Substitutions in an antibody Fv against a PqqD family protein

The starting design is an antibody Fv modelled against a PqqD family protein from Xanthomonadales, where it sits on a set of strands and an adjoining loop. Every structure and outcome here comes from computational prediction, and none has been measured in an assay.

Target: MTASATKITLASRVRPSASALIQPTGDEAIVLDITGERYYGLNEVGARLWALLISNPLLEDAHHRLLDEYTVTASDLERDLITIVDHLAEAGLVSVD

Starting design: VH: EVQLVESGGGLVQPGGSLRLSCAASGYTISRYSTHWVRQAPGKGLEWVARVYGDDGIISYNQKFKGRFTLSVDNSKNTAYLQMNSLRAEDTAVYYCARGSLPWWGQGTLVTVSS VL: DIQMTQSPSSLSASVGDRVTITCRSSQSVLQIGSLKLLHWYQQKPGKAPKLLIYTASKLQSGVPSRFSGSGSGTDFTLTISSLQPEDFATYFCSQSGPYYSTFGQGTKVEIK

Modelled complex:
């Protein structure tokens, strides 16, 4: 069963995969997917989001925290985070429920 | 049951072109990376490039910039190495390999000679 | 680019000898979590390379326990505890990363 067409919202819970290992590189990061044997680059926002999701999987909480850290509108950040999570889920690096 | 088979090697004149194929079986090439590694006669291993099968993103050894291009045809479960402007020093056995390089093909010989 | 330099370039040893091959990188090998992305390959004449050790110390499936790997940072070692006739080969270290991989120049092990 492929993942359903689950809509990602700020109410979603997003959990990094156990097979995804992260190494910070300055403000960015490298993620190694040991199952697929592939490297992924995370930009500054993605790396910060990943760190927040490790301790608290609720996307809404990460969104609130990132608003304190960046000078952006809440709606622009929400769109960016949903886009990042979509890409991570498509790559199998996170699970969404 | 993972198997990779290279083909397309042969004799070519300097300045010529060749396209090497890496036919994969036992897995779906779009799910993994494919590497090319070469070895000149009597020499060591030299990493050439890597392509990710899902999105086609490529990393090249800088030495080959502009002359070699990788691609993947997921419908044929095959990766390709297009080599242009070939030189005598490109004479080597070319291997394809998957992922962290535990699965290697048998290699295909490219000879560049006038 | 990370350069990998192996020592020695060649050696001769007898069956039963302990053989040690070193690999030094020009800068720290990438480590993600506990995984040090340094690998060892064996190659026999006319054959493709065969993975022996991945992530510095983990034996690939089917590799005899006489092979071991260790190291961190820039200095890594492959050890064959008791050389066998089938270990007569050339050995390569390799580092991997998100942008490129590099191989050492190789170490030829000859049985004398």
């Amino acid at each position: 069963m492929t993942a359903s067409a689950t809509k990602i919202t700020l109410a979603s819970r997003v959990r990094p995969s156990a097979s995804a290992l992260i190494q910070p590189t300055g403000d960015e990061a490298i993620v190694l997917d040991i199952t697929g044997e592939r490297y992924y680059g995370l930009n500054e926002v993605g790396a910060r989001l990943w760190a927040l999701l490790i301790s608290n999987p609720l996307l809404e909480d990460a969104h609130h925290r990132l608003l304190d850290e960046y000078t952006v509108t809440a709606s622009d950040l929400e769109r960016d985070l949903i886009t990042i999570v979509d890409h991570l889920a498509e790559a199998g690096l996170v699970s969404v429920d | 049951e993972v198997q990779l088979v290279e083909s397309g090697g042969g004799l070519v004149q300097p300045g010529g072109s060749l396209r090497l194929s890496c036919a994969a079986s036992g897995y779906t090439i779009s799910r993994y990376s494919t590497h090319w590694v070469r070895q000149a006669p009597g020499k060591g291993l030299e990493w050439v490039a890597r392509v990710y099968g899902d999105d086609g993103i490529i990393s090249y050894n800088q030495k080959f910039k502009g002359r070699f291009t990788l691609s993947v045809d997921n419908s044929k479960n095959t990766a390709y190495l297009q080599m242009n402007s070939l030189r005598a020093e490109d004479t080597a056995v070319y291997y394809c390999a998957r992922g962290s390089l535990p699965w290697w093909g048998q290699g295909t010989l490219v000879t560049v000679s006038s | 680019d990370i350069q990998m330099t192996q020592s020695p370039s060649s050696l001769s040893a007898s069956v039963g000898d302990r053989v040690t091959i070193t690999c030094r990188s020009s800068q720290s090998v990438l480590q993600i979590g506990s995984l040090k992305l340094l690998h060892w390959y064996q190659q026999k004449p006319g054959k493709a390379p065969k993975l022996l050790i991945y992530t510095a110390s983990k034996l690939q499936s089917g590799v005899p326990s006489r092979f071991s790997g260790s190291g961190s940072g820039t200095d890594f070692t492959l050890t064959i505890s008791s050389l066998q006739p089938e270990d007569f080969a050339t050995y390569f270290c390799s580092q991997s990363g998100p942008y490129y991989s590099t191989f050492g120049q190789g170490t030829k092990v000859e049985i004398k």

Heavy- and light-chain residues carry the prefixes H: and L:, and target residues have none. Numbering is sequential along each chain.

On the heavy side, H:Tyr32 rests on Gly36, and H:Ser100 makes a backbone hydrogen bond to Glu37. H:Asp54 and H:Asp55 form salt bridges with Arg38, while H:Tyr52 lies against that arginine and bonds to the Tyr39 backbone. On the light side, L:Ile32 covers Leu21, Ile22, Gln23, Leu32 and Tyr39, and L:Leu37, L:Ser96 and L:Pro98 also meet Tyr39. Each round modifies the template, the best design so far, which changes only when a variant improves on it.

1. H:Ser33→Arg/H:Asp54→Phe/L:Leu30→Gly replaces an aspartate paired with Arg38, a serine that grazes Glu37 and a leucine that grazes Tyr39. The modelled interaction gets weaker, and no reliable pose emerges. Losing a charge partner for Arg38 may contribute, but the three effects cannot be separated.

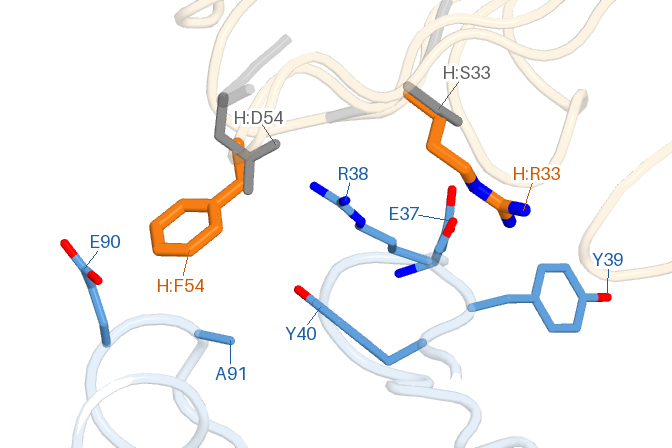
H:Ser33→Arg/H:Asp54→Phe is overlaid on the template pose, with old side chains gray, new ones orange and target residues, including Glu37, Arg38 and Tyr39, blue. Dashes in these pictures mark polar contacts in a single prediction; the text follows the consensus of the predictions, so the two can differ.

2. H:Tyr32→Asp/H:Ser33→Thr changes the ring resting on Gly36 and the serine beside Glu37. The variant is a poorer predicted binder and cannot be placed with confidence. In this template, the pair may offer nothing to replace the ring's packing.

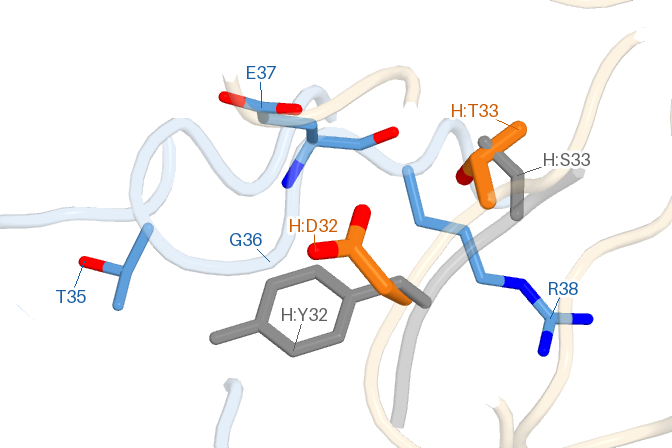
H:Tyr32→Asp/H:Ser33→Thr is overlaid on the template pose beside Thr35 through Arg38.

3. H:Tyr52→Asn/L:Leu30→Arg/L:Leu37→Asp alters the tyrosine against Arg38 and two leucines at Tyr39, of which only L:Leu37 packs closely. Predicted binding weakens, leaving the pose uncertain. Polar and charged groups are probably poor replacements for this aromatic and aliphatic packing.

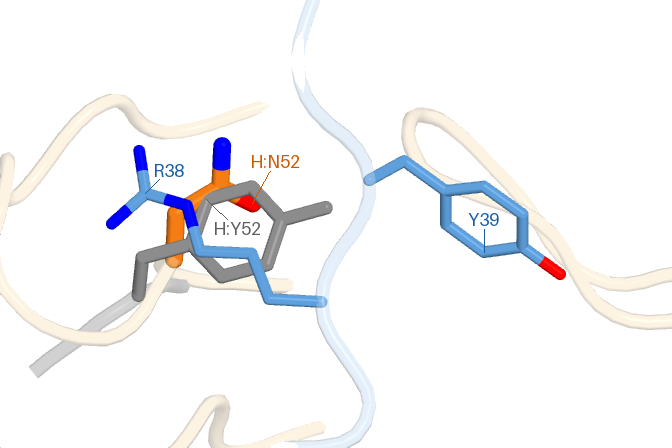
H:Tyr52→Asn is overlaid on the template pose near Arg38 and Tyr39.

4. H:Ser100→Met/L:Lys58→Arg exchanges the serine whose backbone bonds to Glu37 and a lysine with no lasting target contact. The modelled interaction gets stronger, and both substitutions enter the template. The methionine only brushes Glu37 and the arginine finds no regular partner, although L:Leu30 now lies against Ile30. These contacts do not clearly explain the gain.

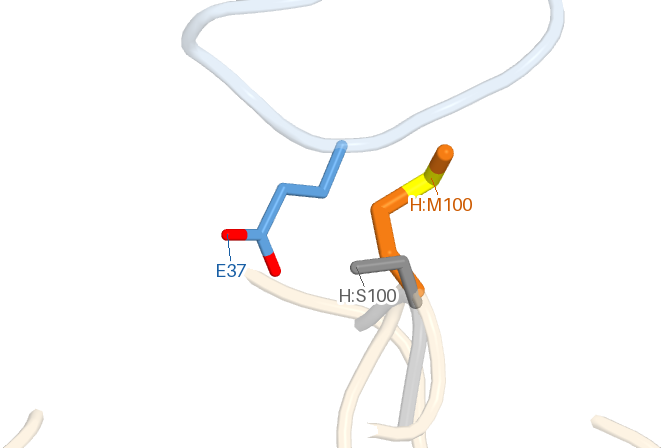
H:Ser100→Met is shown with Glu37.

5. H:Tyr32→Asp/H:Ile57→Thr/L:Ile32→Val shrinks three side chains: the tyrosine now on Glu37, an isoleucine skimming Arg38, and the isoleucine spanning the patch around Leu21 and Tyr39. The result is a better predicted binder and becomes the template. H:Asp32 rests on Gly36, H:Thr57 makes no regular contact, and L:Val32 keeps the patch except Tyr39. H:Ser33 gains hydrogen bonds to the backbone of Gly36 and Glu37, while H:Arg98 loses a salt bridge to Glu37. Smaller side chains may let CDR-H1 approach the target's main chain.

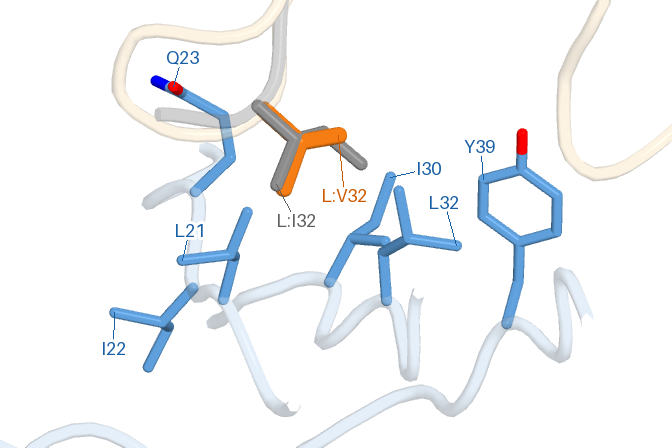
L:Ile32→Val is shown with Leu21, Ile22, Gln23, Leu32 and Tyr39.

6. H:Ser33→Thr/H:Pro102→Met/L:Ser101→Tyr changes the serine bonded to Gly36 and Glu37, plus two residues without stable contacts. The modelled interaction strengthens, and all three are carried forward. In a shifted pose, H:Thr33 bonds to the Thr35 backbone and to Glu37, H:Met102 lies on Ile34, and L:Tyr101 bonds to Glu37. H:Asp32 now bonds to Thr35, and H:Arg31 to the Glu90 backbone. The likely benefit is nonpolar cover for Ile34 together with hydroxyl donors for the Glu37 carboxylate. The template now holds both substitutions from round 2, so their value seems to depend on their surroundings.

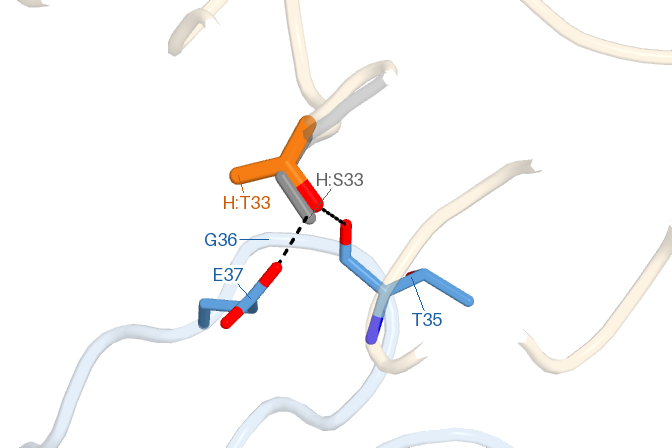
H:Ser33→Thr is shown with Thr35, Gly36 and Glu37, the old binder overlaid on the new pose.

7. H:Gly99→Trp/L:Leu30→Phe/L:Tyr101→Met replaces a glycine lightly touching Ile34, Thr35 and Glu37, a leucine grazing Tyr39, and the tyrosine bonded to Glu37. This is a poorer predicted binder. The tryptophan covers Ile34 and Gly36 and bonds to the loop backbone, and the phenylalanine meets Gln23 and Ile30. However, the methionine has no partner, the pose moves, and H:Arg31 and H:Asp32 lose their hydrogen bonds. The new contacts apparently do not repay those losses.

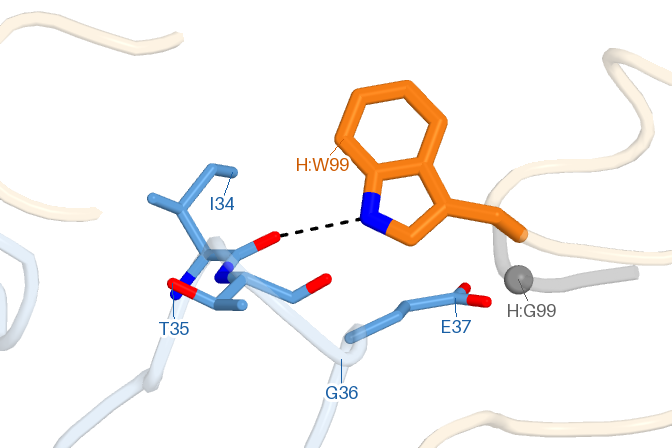
H:Gly99→Trp is shown with Ile34 through Glu37, the old binder overlaid on the new pose.

8. H:Tyr52→Arg/H:Met102→Gln/L:Val32→Ile alters the tyrosine lying on Glu37 and Arg38, the methionine on Ile34 and the valine now on Tyr39. The modelled interaction becomes much weaker, with no dependable pose. An arginine could repel Arg38, and glutamine is probably less suited than methionine to covering Ile34.

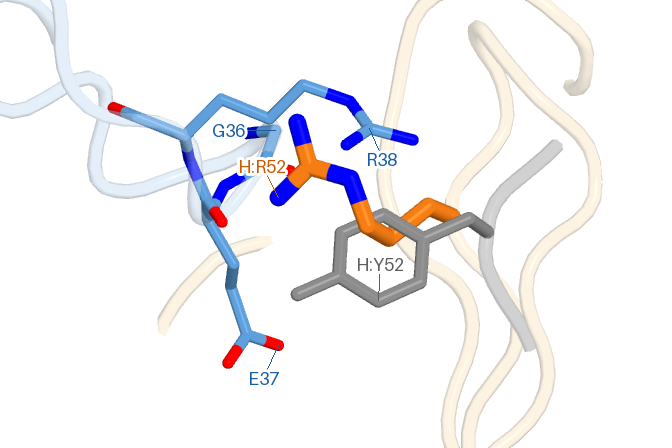
H:Tyr52→Arg is overlaid on the template pose near Gly36, Glu37 and Arg38.

9. H:Asp54→Ser/H:Arg98→Gly/H:Trp103→Tyr changes a salt-bridge partner of Arg38 and two residues against Thr35. A far poorer predicted binder results, and its placement is uncertain. Serine cannot supply the charge, and glycine may loosen the base of CDR-H3.

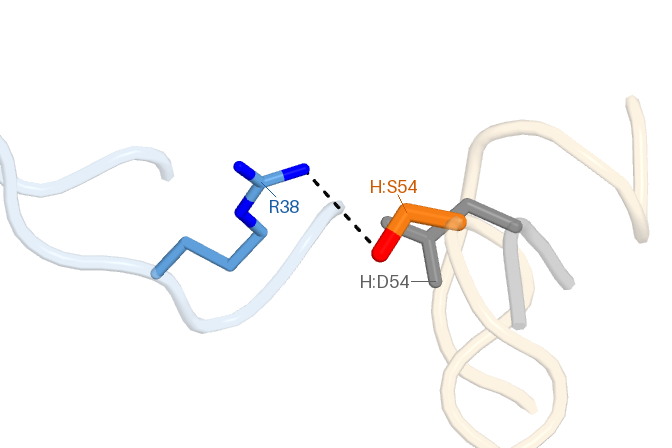
H:Asp54→Ser is shown with Arg38.

10. H:Tyr52→Arg/L:Val32→Leu/L:Arg58→Asn replaces the tyrosine bonded to the Glu37 backbone, the valine on Tyr39 and an arginine that now rests on Leu21. Predicted binding is much weaker. The leucine still meets Tyr39, but H:Arg52 only skims the target, the asparagine leaves Leu21, and H:Asp55 loses its salt bridge to Arg38. As in round 8, a positive charge beside Arg38 is a plausible cause, though neither round isolates it.

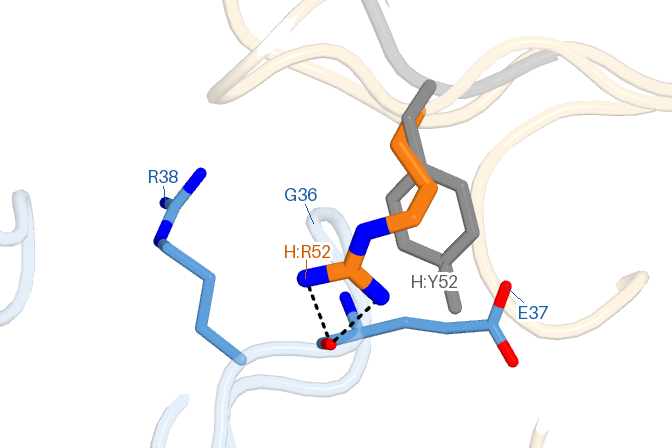
H:Tyr52→Arg is shown with Gly36, Glu37 and Arg38.

11. H:Arg50→Lys/L:Val32→Met/L:Ser34→Gln exchanges an arginine paired with Glu37, the valine on Tyr39 and a serine hydrogen-bonded to Gln23. The variant is a much poorer predicted binder. Lysine keeps the salt bridge and methionine spreads across the Leu21 patch, but glutamine leaves Gln23, and H:Asp32 and H:Thr33 lose bonds to Thr35. Longer CDR-L1 side chains may draw the heavy chain out of register.

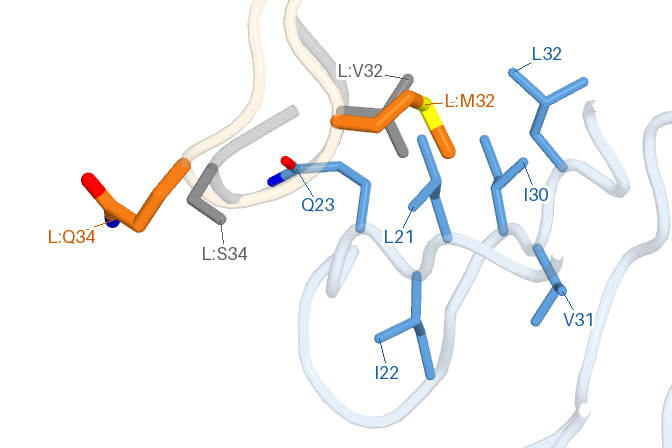
L:Val32→Met/L:Ser34→Gln is shown with Leu21, Gln23, Ile30 and Leu32, the old binder overlaid on the new pose.

12. H:Arg31→Lys/H:Asp32→Tyr changes the arginine that touches Met1 and bonds to the Glu90 backbone, and the aspartate bonded to Thr35. The modelled interaction weakens sharply. The pose shifts, lysine finds no partner, tyrosine only grazes Thr35 and Gly36, and H:Thr33 loses its hold on Glu37. The arginine and aspartate together probably keep CDR-H1 aligned with the target loop.

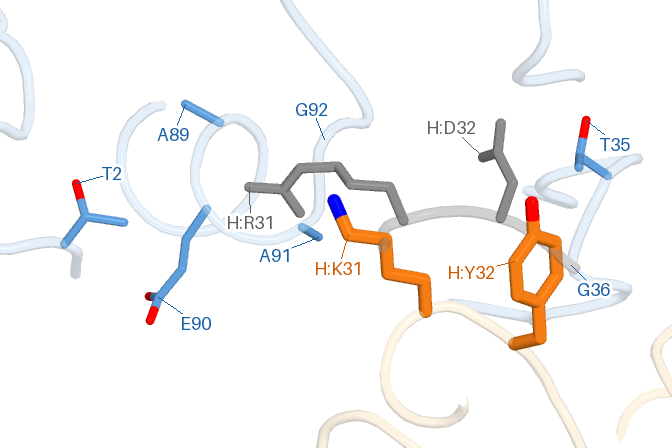
H:Arg31→Lys/H:Asp32→Tyr is shown with Thr35, Gly36 and Glu90.

13. H:Gly99→Tyr/L:Arg58→Leu/L:Tyr101→Asn alters the glycine beside the Ile34 loop, the arginine on Leu21 and the tyrosine bonded to Glu37. Predicted binding gets weaker. H:Tyr99 lies across Ile34, Gly36 and Glu37, but the other two new residues make no lasting contact, and the bonds from H:Arg31 and H:Asp32 disappear as the pose moves. This echoes round 7, suggesting a cost from bulk at H:99, removal of L:Tyr101, or both.

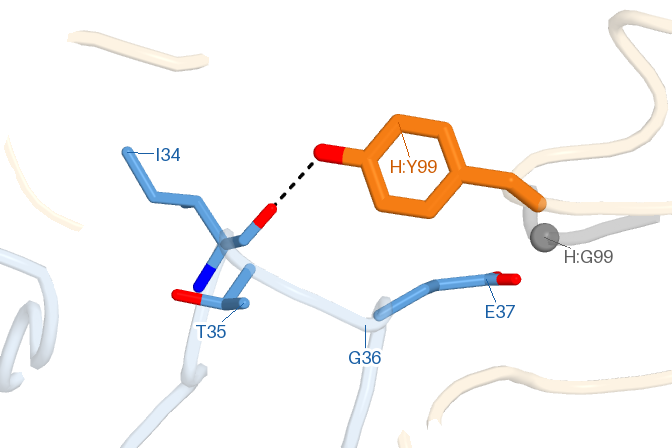
H:Gly99→Tyr is shown with Ile34 through Glu37, the old binder overlaid on the new pose.

14. H:Asp54→Ser/H:Asp55→Glu/L:Arg58→Ser replaces both aspartates paired with Arg38 and the arginine on Leu21. The modelled interaction is far weaker. None of the new residues holds a contact, and H:Tyr52 slips from Glu37 to Gly36. Glutamate keeps the charge but not the bridge, so side-chain length or the neighbouring aspartate may matter.

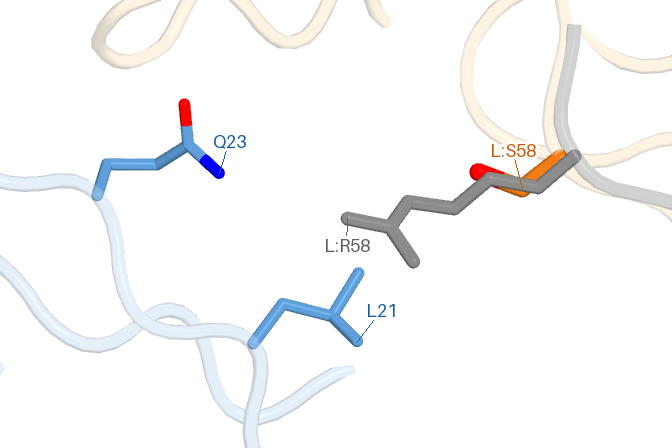
L:Arg58→Ser is shown with Leu21 and Gln23.

15. H:Arg31→Lys/H:Asp32→Tyr/L:Val32→Ile repeats the round 12 changes to the partners of Glu90 and Thr35 and enlarges the valine on Tyr39. It yields a far poorer predicted binder. The pose shifts and earlier contacts return, with L:Ile32 across the Leu21 patch and L:Ser96 bonded to Tyr39, while H:Thr33 loses bonds to Thr35 and Glu37. Broader light-chain packing seems unable to compensate for the disturbed CDR-H1.

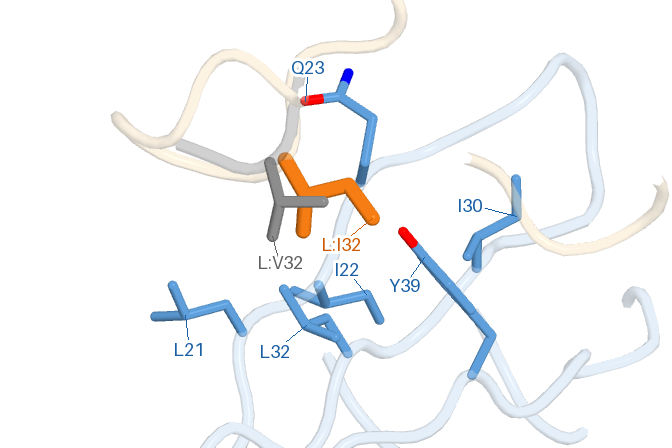
L:Val32→Ile is shown with Leu21, Gln23, Leu32 and Tyr39, the old binder overlaid on the new pose.

16. H:Gly53→Ser/L:Lys36→Asn/L:Tyr99→Asp changes three residues without consistent target contacts. The modelled interaction gets stronger, and the variant becomes the template. The new residues make no consistent contacts either, so the interface does not explain the gain. Altered loop shape or a more negative net charge might contribute.

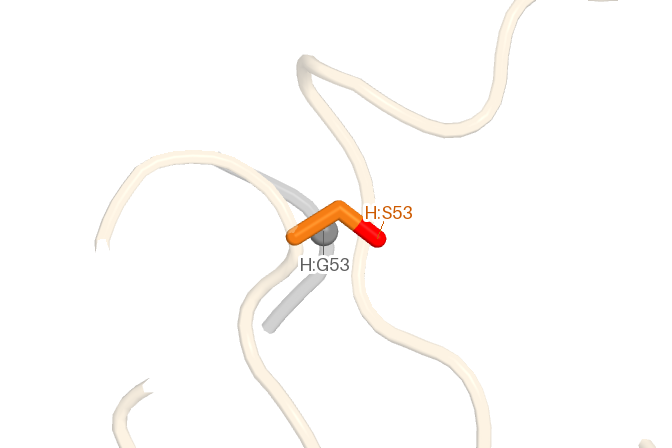
H:Gly53→Ser is shown with no target residue near enough to draw.

17. H:Met100→Glu/L:Val32→Tyr/L:Tyr54→Trp replaces a methionine now lying on Leu32, Ile34 and Glu37, the valine on Tyr39, and a framework tyrosine against Leu21 and Ile34. Predicted binding weakens greatly, and the pose is unresolved. A carboxylate probably suits neither the nonpolar residues nor Glu37, and the larger rings may crowd the interface.

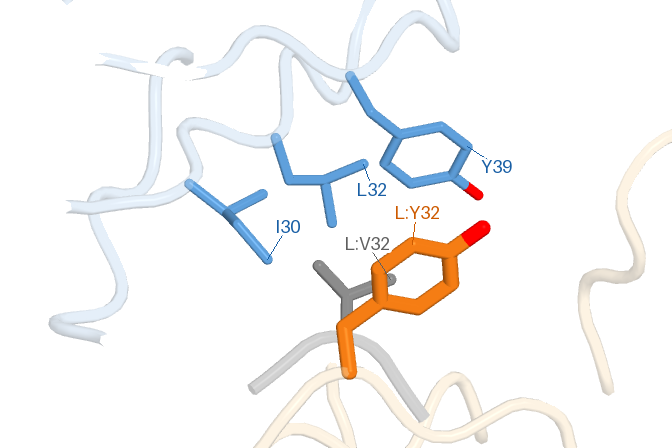
L:Val32→Tyr is overlaid on the template pose near Ile30, Leu32 and Tyr39.

18. H:Thr33→Asp/H:Arg98→Met/L:Tyr101→Phe changes the threonine bonded to Thr35 and Glu37, the arginine against Thr35 and the tyrosine bonded to Glu37. The outcome is a much poorer predicted binder that cannot be reliably placed. Removing hydroxyl donors from Glu37 while setting a like charge beside it is a likely reason.

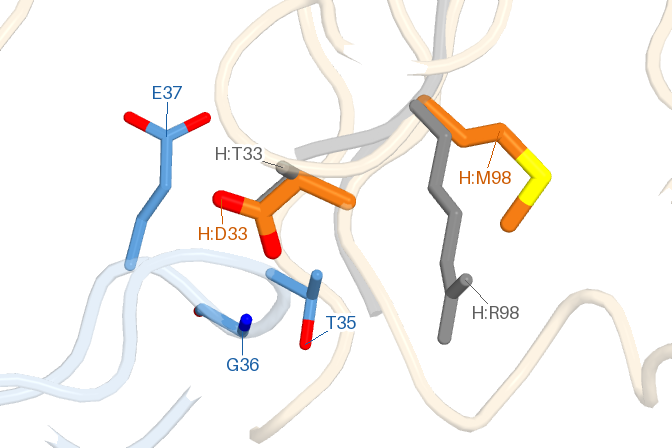
H:Thr33→Asp/H:Arg98→Met is overlaid on the template pose near Thr35, Gly36 and Glu37.

The best design is the round 16 variant, which combines the substitutions of rounds 4, 5, 6 and 16. It is a far better predicted binder than the start, and its interface is modelled with confidence.

Final design: VH: EVQLVESGGGLVQPGGSLRLSCAASGYTISRDTTHWVRQAPGKGLEWVARVYSDDGTISYNQKFKGRFTLSVDNSKNTAYLQMNSLRAEDTAVYYCARGMLMWWGQGTLVTVSS VL: DIQMTQSPSSLSASVGDRVTITCRSSQSVLQVGSLNLLHWYQQKPGKAPKLLIYTASRLQSGVPSRFSGSGSGTDFTLTISSLQPEDFATYFCSQSGPDYYTFGQGTKVEIK

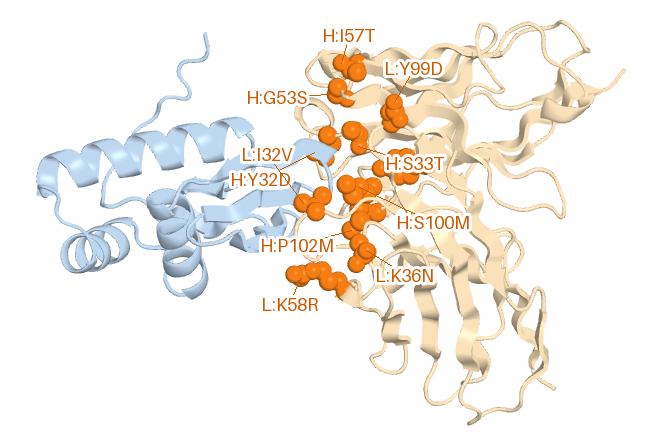
The final complex shows the target in pale blue, the binder in pale orange and side chains that differ from the start as orange spheres.

The predictions favor a binder that grips Ile34 through Arg38, although every round combines substitutions and the role of each position remains an inference. Glu37 is best surrounded by donors and positive charge, supplied by H:Thr33, H:His35, H:Arg50 and L:Tyr101. Arg38 is matched by the short acidic side chains of H:Asp54 and H:Asp55 and the ring of H:Tyr52. Small polar residues at H:32 and H:33 bond to Thr35, with H:Arg98 alongside and H:Arg31 reaching Glu90. Ile34 takes nonpolar cover from H:Met100, H:Met102 and L:Tyr54. On the strands, the models favor compact L:Val32 on Tyr39, L:Ser34 bonded to Gln23, and L:Leu35 and L:Arg58 against Leu21.

The same predictions argue against positive charge at H:52, acids at H:33 or H:100, large rings at H:99 and loss of the L:Tyr101 hydroxyl. Above all, they disfavor extra packing that comes at the expense of the CDR-H1 hydrogen bonds to Thr35 and Glu37.